A phenylalanine in a glycine-rich loop was the most distinctive residue of this site, on a PilZ domain-containing protein from Alphaproteobacteria. The binder was a helical minibinder of 87 residues.

Target sequence: MDERRTAIRMKVLKTGRIAVSEKAPKIECAVRNLSGSGACLQVHSGTFGIPREFELLLDGGLRHPCKVVWRTESRLGVSFA

Starting binder: SIAERVSRVLLEFLEEVRDAEKMSNEELARIARKYAEKAASLSKPFEATFRQIANLFGSPKIPTEEARSQLPSMKRFLRRKARELAQ

A model of the two together, with the target as the first chain:
Amino acid sequence: MDERRTAIRMKVLKTGRIAVSEKAPKIECAVRNLSGSGACLQVHSGTFGIPREFELLLDGGLRHPCKVVWRTESRLGVSFA
Amino acid sequence: SIAERVSRVLLEFLEEVRDAEKMSNEELARIARKYAEKAASLSKPFEATFRQIANLFGSPKIPTEEARSQLPSMKRFLRRKARELAQ
């Protein structure tokens, strides 16, 4: 619960959407460790069906082309191209 | 309860794809779409999960071997969620 209270302001900065294609619905994720070179994404619906390359959409219209470095059932480690 | 109903949907999917290694990608994607529809009125997150599984096997962007390599983790994820929902 403390993480949720602390993250109220950070939720605006921590929420992302994964764009697999123009037509597919965006996949919601939480951005855990955003840096200039990459991020860890938490995907509550699971990481299955997310291709090795996609765009991460962030608030403010930011778009990051991503490559998957590692994957678990619910998390993606990505590098930015 | 809604949680119990979702848990049963997950377990039914797991049973239908029990022998996924012997099933075609087209069949796996079709079943995943069927279960996305079953989940749609119960749980938006699991509707999304099943749509993602359908994409895993139906997308030209995902090589077959990569898709197949995700089967064990997919099954583990769904079993864990079904157990959590049944508690």

Every structure and binding effect described here was computed, and none was measured. In the starting model, binder helices 3 and 4 met the target loop around Phe48, with salt bridges to target Arg52, Arg71 and Glu73 nearby. Each variant carried one swap in the binder and was compared with the current lead, initially the starting design.

## Glycine at 53

The first variant had glycine in place of Ile53, which only grazed target Phe48. Predicted binding came out about level with the current lead. Glycine also grazed the ring, while binder Thr49 and Gln52 now packed against it, perhaps compensating for the missing side chain.

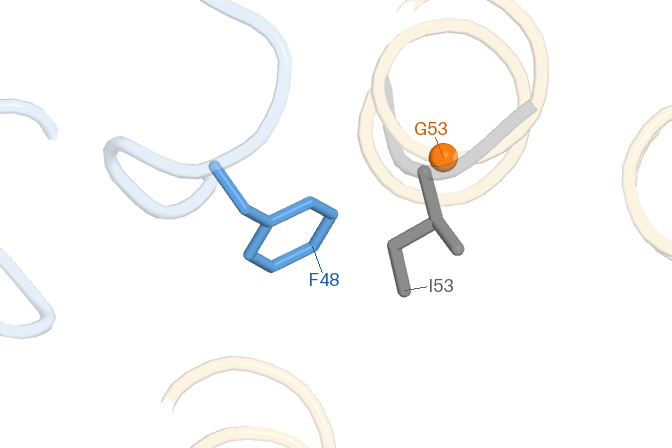
Glycine in place of Ile53 near target Phe48, with the old side chain gray, the new residue orange and target residues blue. These views use one predicted model apiece and draw its polar contacts as dashes; a bond that most other predictions lack is treated as absent in the text.

## Arginine at 77

Arginine went in place of Phe77, which packed against target Ser45, Gly46, Phe48 and Glu73. Predicted affinity turned out far lower. No reliable binding pose emerged, suggesting that a flexible, charged chain could not replace the broad aromatic face.

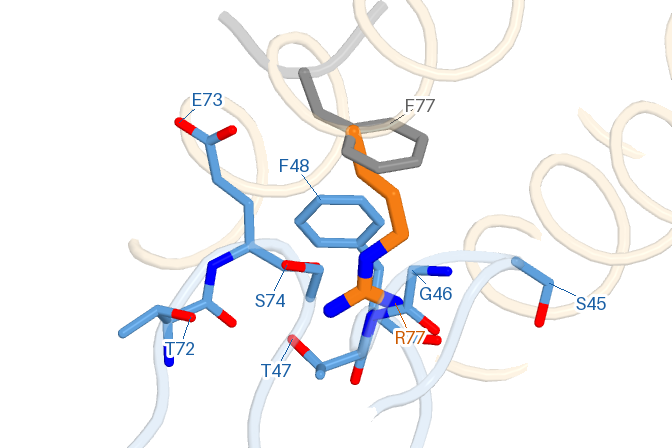
Arginine in place of Phe77, overlaid on the earlier pose near target Ser45, Gly46, Phe48 and Glu73.

## Aspartate at 66

This variant had aspartate in place of Glu66, which lay against target Arg52 and formed salt bridges with it and Arg71. Modelled binding suffered. Aspartate held no steady contact, and binder Lys61 lost its hydrogen bond to target Val20. The charge was unchanged, so the shorter side chain probably lacked the reach.

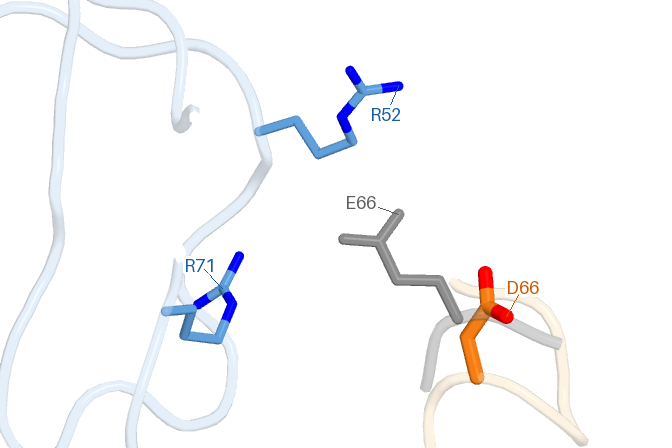
Aspartate in place of Glu66, with target Arg52 and Arg71.

## Arginine at 52

Arginine was tried in place of Gln52, which rested on target Ile27 and hydrogen-bonded to Ser45 and the backbone of Gly46 and Phe48. The variant was predicted to stick far worse than the current lead.

Arginine kept those contacts and added others, but binder Thr49 and Asn55 lost their hydrogen bonds to the loop, and binder Ile62 left target Gly49. The larger, charged group may have disturbed the surrounding fit.

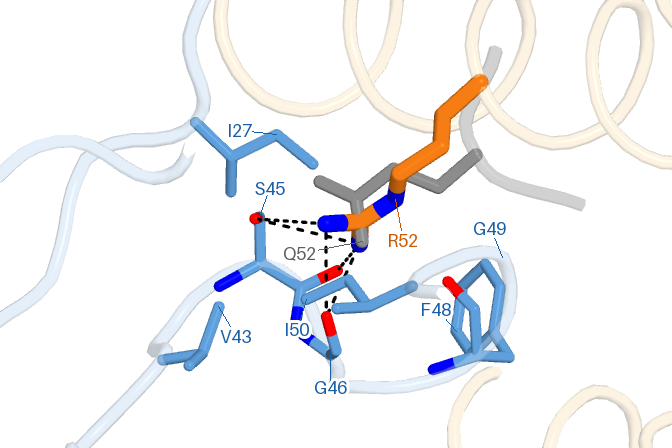
Arginine in place of Gln52, with target Ile27, Ser45, Gly46, Phe48 and Gly49.

## Tyrosine at 56

Here tyrosine stood in place of Leu56, which packed on target Gly49. The calculation placed it below the current lead. Tyrosine touched both Gly49 and Phe48 of the target, and more binder residues gathered on Phe48. However, binder Asn55 and Lys61 lost hydrogen bonds and Ile62 lost some packing, so the ring probably crowded a spot that suited leucine.

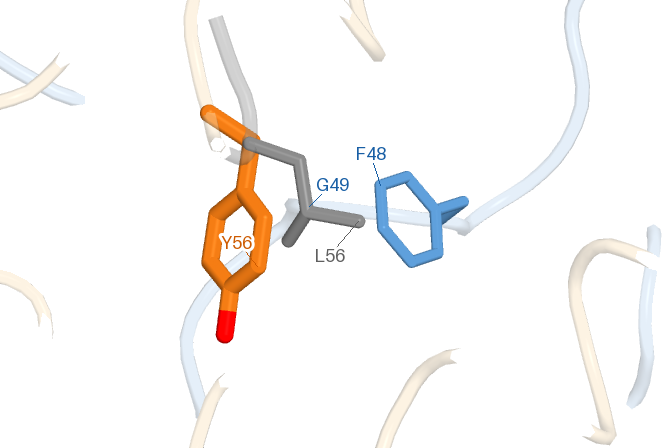
Tyrosine in place of Leu56 near target Phe48 and Gly49, with the old binder overlaid on the new pose.

## Leucine at 55

Leucine went in place of Asn55, a hydrogen-bond partner for the backbone of target Gly49. Computed affinity was essentially unchanged. Leucine merely brushed Gly49, and binder Glu66 stopped packing on target Arg52. The hydrogen bond seemed dispensable when the other loop contacts held.

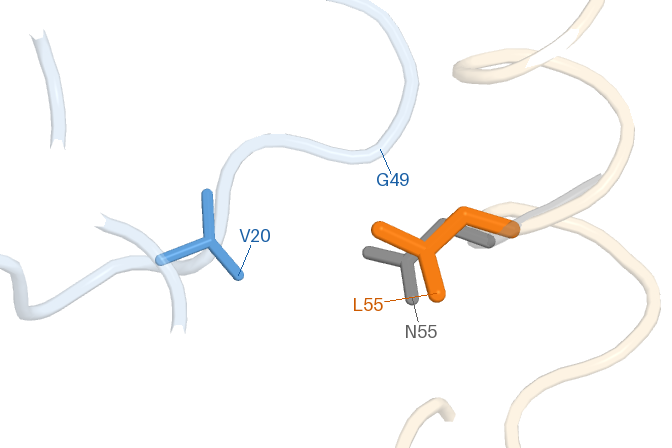
Leucine in place of Asn55, with target Val20 and Gly49.

## Alanine at 74

This swap put alanine in place of Met74, which leaned on target Phe48. Predicted binding was largely unaffected. Alanine still reached the ring, so a small nonpolar group was apparently enough. Binder Gln70 also gained a hydrogen bond to target Gly49, while binder Glu66 lost its packing on target Arg52.

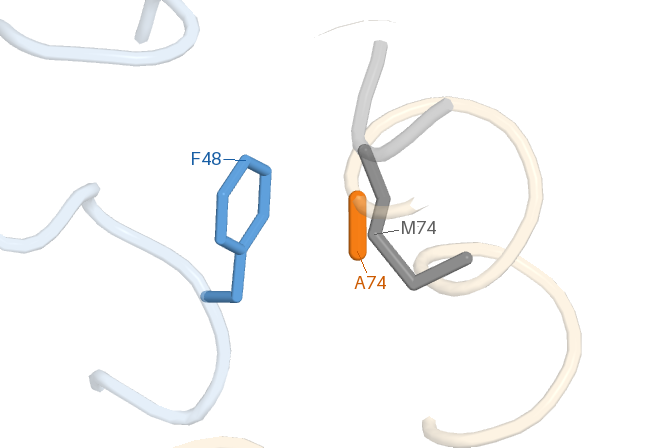
Alanine in place of Met74, beside target Phe48.

## Alanine at 66

Alanine was tried in place of Glu66, the partner of target Arg52 and Arg71. This binder was expected to stick less well than the current lead. Alanine made no lasting contact, and binder Lys61 and Ile62 lost contacts with target Val20 and Gly49, respectively. The salt bridges may have helped seat that neighboring binder loop.

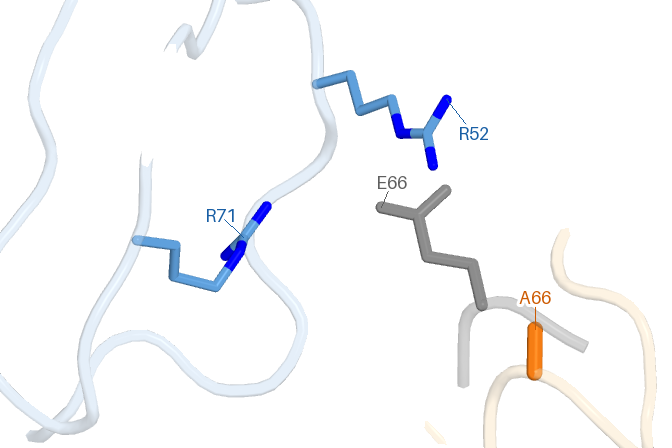
Alanine in place of Glu66, with target Arg52 and Arg71.

## Isoleucine at 70

Isoleucine went in place of Gln70, which lightly touched target Thr47, Phe48, Gly49 and Arg71. The prediction put it far below the current lead. Isoleucine packed on target Phe48, but binder Asn55, Ile62 and Glu66 each lost a contact. A branched, nonpolar side chain may have fitted poorly beside the loop's polar backbone.

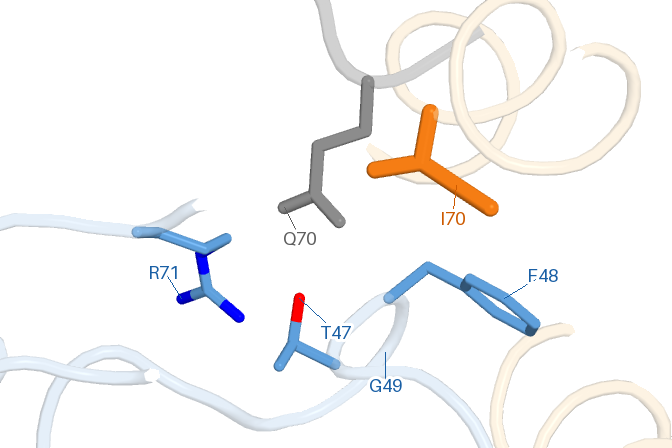
Isoleucine in place of Gln70, with target Thr47, Phe48, Gly49 and Arg71.

## Glutamate at 52

This variant had glutamate in place of Gln52, which hydrogen-bonded to target Ser45, Gly46 and Phe48. Modelled affinity was far lower, and no trustworthy pose was found. Glutamate has nearly glutamine's shape but cannot donate hydrogen bonds to backbone carbonyls. Given the arginine result, this position seemed to need a neutral amide.

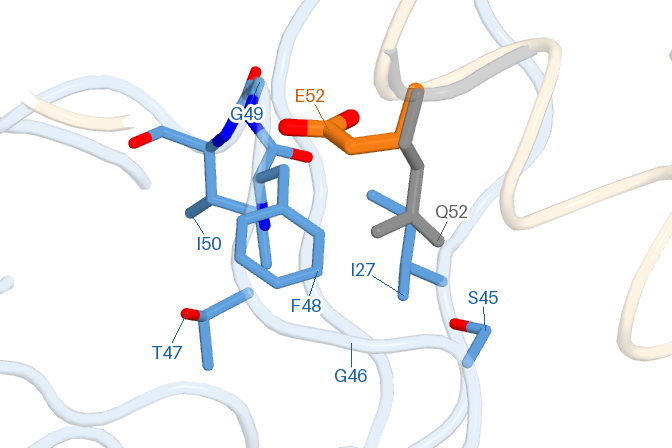
Glutamate in place of Gln52, overlaid on the earlier pose near target Ile27, Ser45, Gly46 and Phe48.

## Glutamate at 48

Glutamate was put in place of binder Ala48, which just brushed target Ser45. Computed binding weakened. Glutamate made no closer contact, although binder Phe77 gained a backbone hydrogen bond to target Glu73. An unpaired charge at the interface edge may have been the cost.

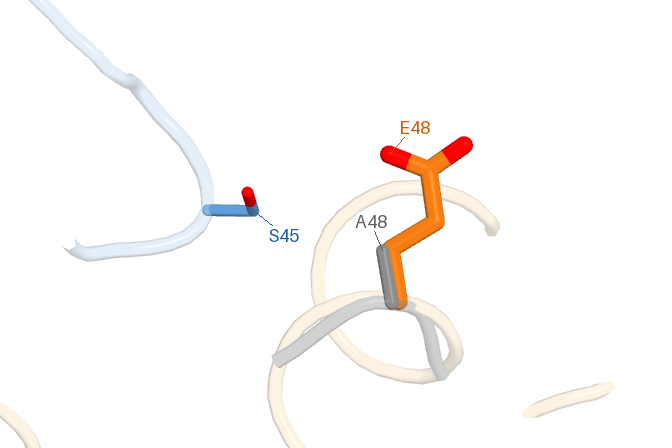
Glutamate in place of Ala48, beside target Ser45.

## Leucine at 48

Leucine was then tried in place of Ala48, with its faint contact to target Ser45. The variant was predicted to stick about as well as the current lead. Leucine packed on target Ile27 and Ser45, so there was room, but nonpolar contact alone seemed to add little.

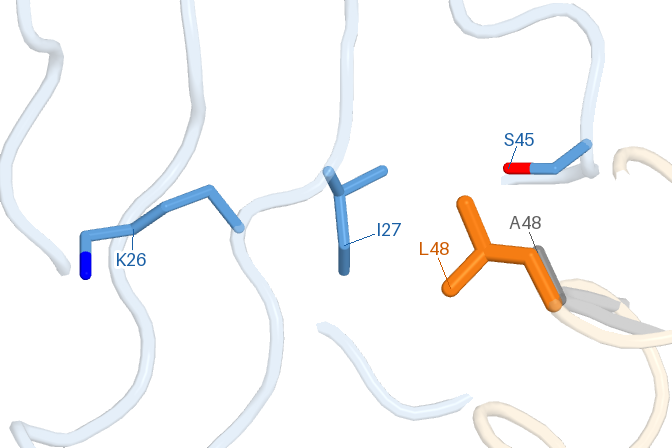
Leucine in place of Ala48, with target Lys26, Ile27 and Ser45.

## Lysine at 56

Lysine went in place of Leu56, which covered target Gly49. The calculation ranked it far below the current lead and gave no dependable pose. Glycine lets a nonpolar side chain lie close to the backbone, where a charge would probably be hard to accommodate.

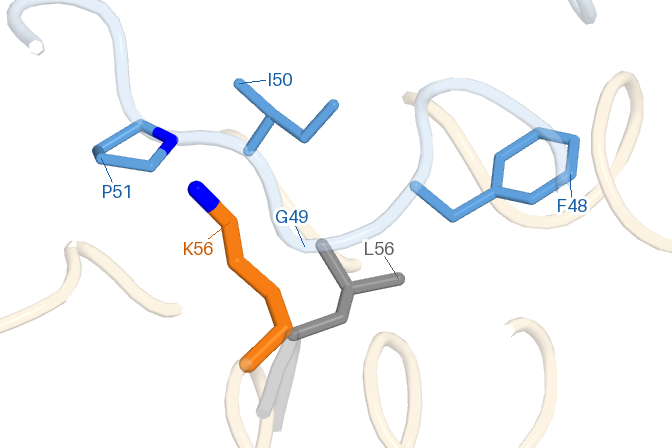
Lysine in place of Leu56, overlaid on the earlier pose near target Phe48, Gly49, Ile50 and Pro51.

## Glutamine at 48

This variant had glutamine in place of Ala48, which scarcely reached target Ser45. Predicted affinity turned out higher, making it the current lead. Glutamine packed against that serine. Taken with glutamate and leucine, this suggested a preference for a polar but uncharged side chain.

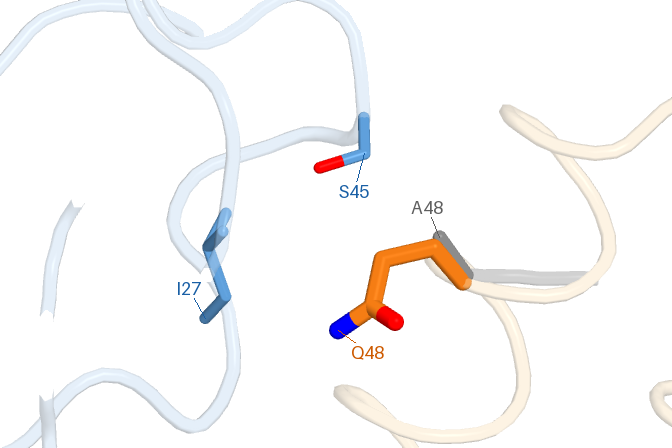
Glutamine in place of Ala48, with target Ile27 and Ser45.

## Glutamate at 61

With Gln48 carried forward, glutamate went in place of Lys61, which in this lead only grazed target Val20. Modelled binding suffered. Glutamate made no stable contact, and binder Ile62 lost its packing on target Gly49. Reversing the charge may have unsettled this binder loop.

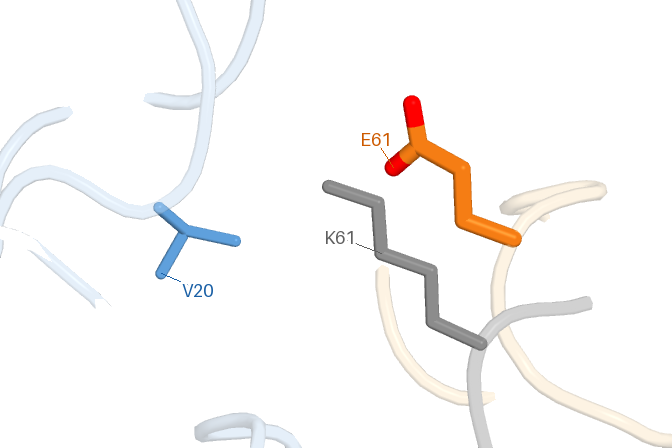
Glutamate in place of Lys61, near target Val20.

## Serine at 58

Serine was tried in place of Gly58, a helix 3 residue with no steady target contact. The variant was predicted to stick better and became the current lead. Serine made no steady contact either, but binder Lys61 now packed on target Pro51. The effect was presumably indirect, and the contacts did not reveal its mechanism.

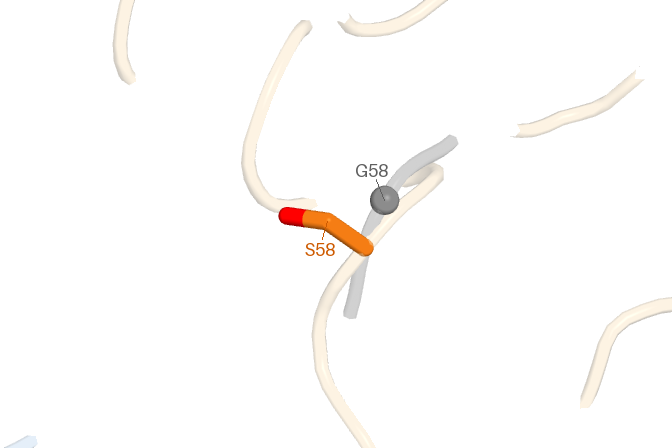
Serine in place of Gly58, with no target residue close enough to draw.

## Leucine at 45

On the lead carrying Gln48 and Ser58, leucine went in place of Pro45, which barely met target Ser45. The prediction placed it above the current lead, and it was kept. Leucine packed against target His44 and Ser45, so its longer nonpolar side chain probably extended the interface.

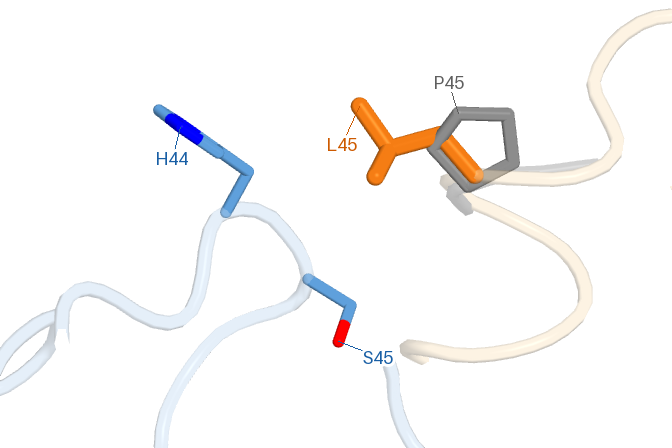
Leucine in place of Pro45, with target His44 and Ser45.

## Leucine at 66

Leucine was put in place of Glu66, which in this lead packed on target Arg52 and formed a salt bridge with it. Computed affinity was far lower. Leucine found no steady partner, binder Ile62 left target Pro51, and binder Phe77 lost its backbone hydrogen bond to target Glu73. With aspartate and alanine, this pointed to a need for both length and negative charge.

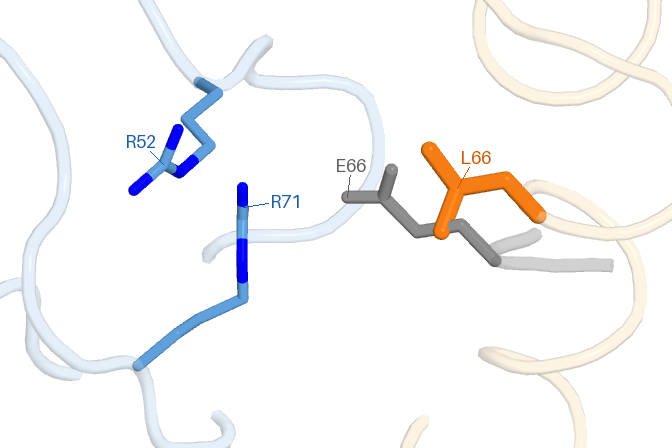
Leucine in place of Glu66, with target Arg52 and Arg71.

## What the predictions favored

The best design had leucine in place of Pro45, glutamine in place of Ala48 and serine in place of Gly58. It was predicted to bind far better than the start, with a confidently modelled interface.

Final binder: SIAERVSRVLLEFLEEVRDAEKMSNEELARIARKYAEKAASLSKLFEQTFRQIANLFSSPKIPTEEARSQLPSMKRFLRRKARELAQ

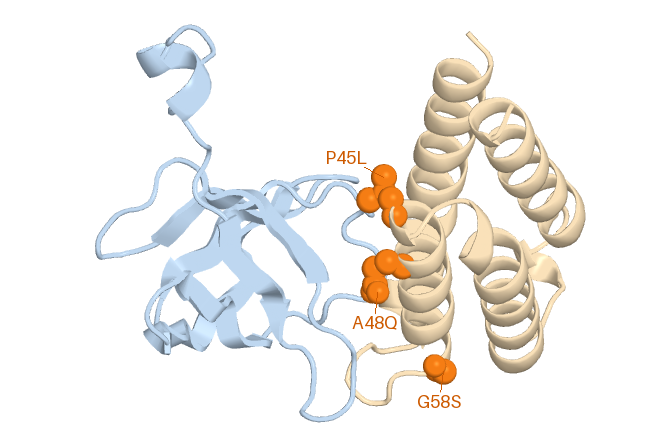
The final complex, with the target pale blue, the binder pale orange and the changed side chains as orange spheres.

The predictions favored a close fit to the target loop from His44 to Pro51. On the binder, that meant a neutral amide at 52 for hydrogen bonding, an aromatic ring at 77 against target Phe48, and a moderately sized nonpolar side chain at 56 over target Gly49. Glutamate at 66 supplied the reach and charge for target Arg52, while Gln70 and Lys61 were best left alone.

At the edges, the models preferred binder Leu45 and Gln48 near target Ser45, along with Ser58 away from direct contact. Binder positions 53, 55 and 74 each tolerated the one swap tried. The things to avoid were charge at 52, 56 or 77, glutamate at 48 or 61, and side chains that gained packing on target Phe48 at the expense of the surrounding contacts.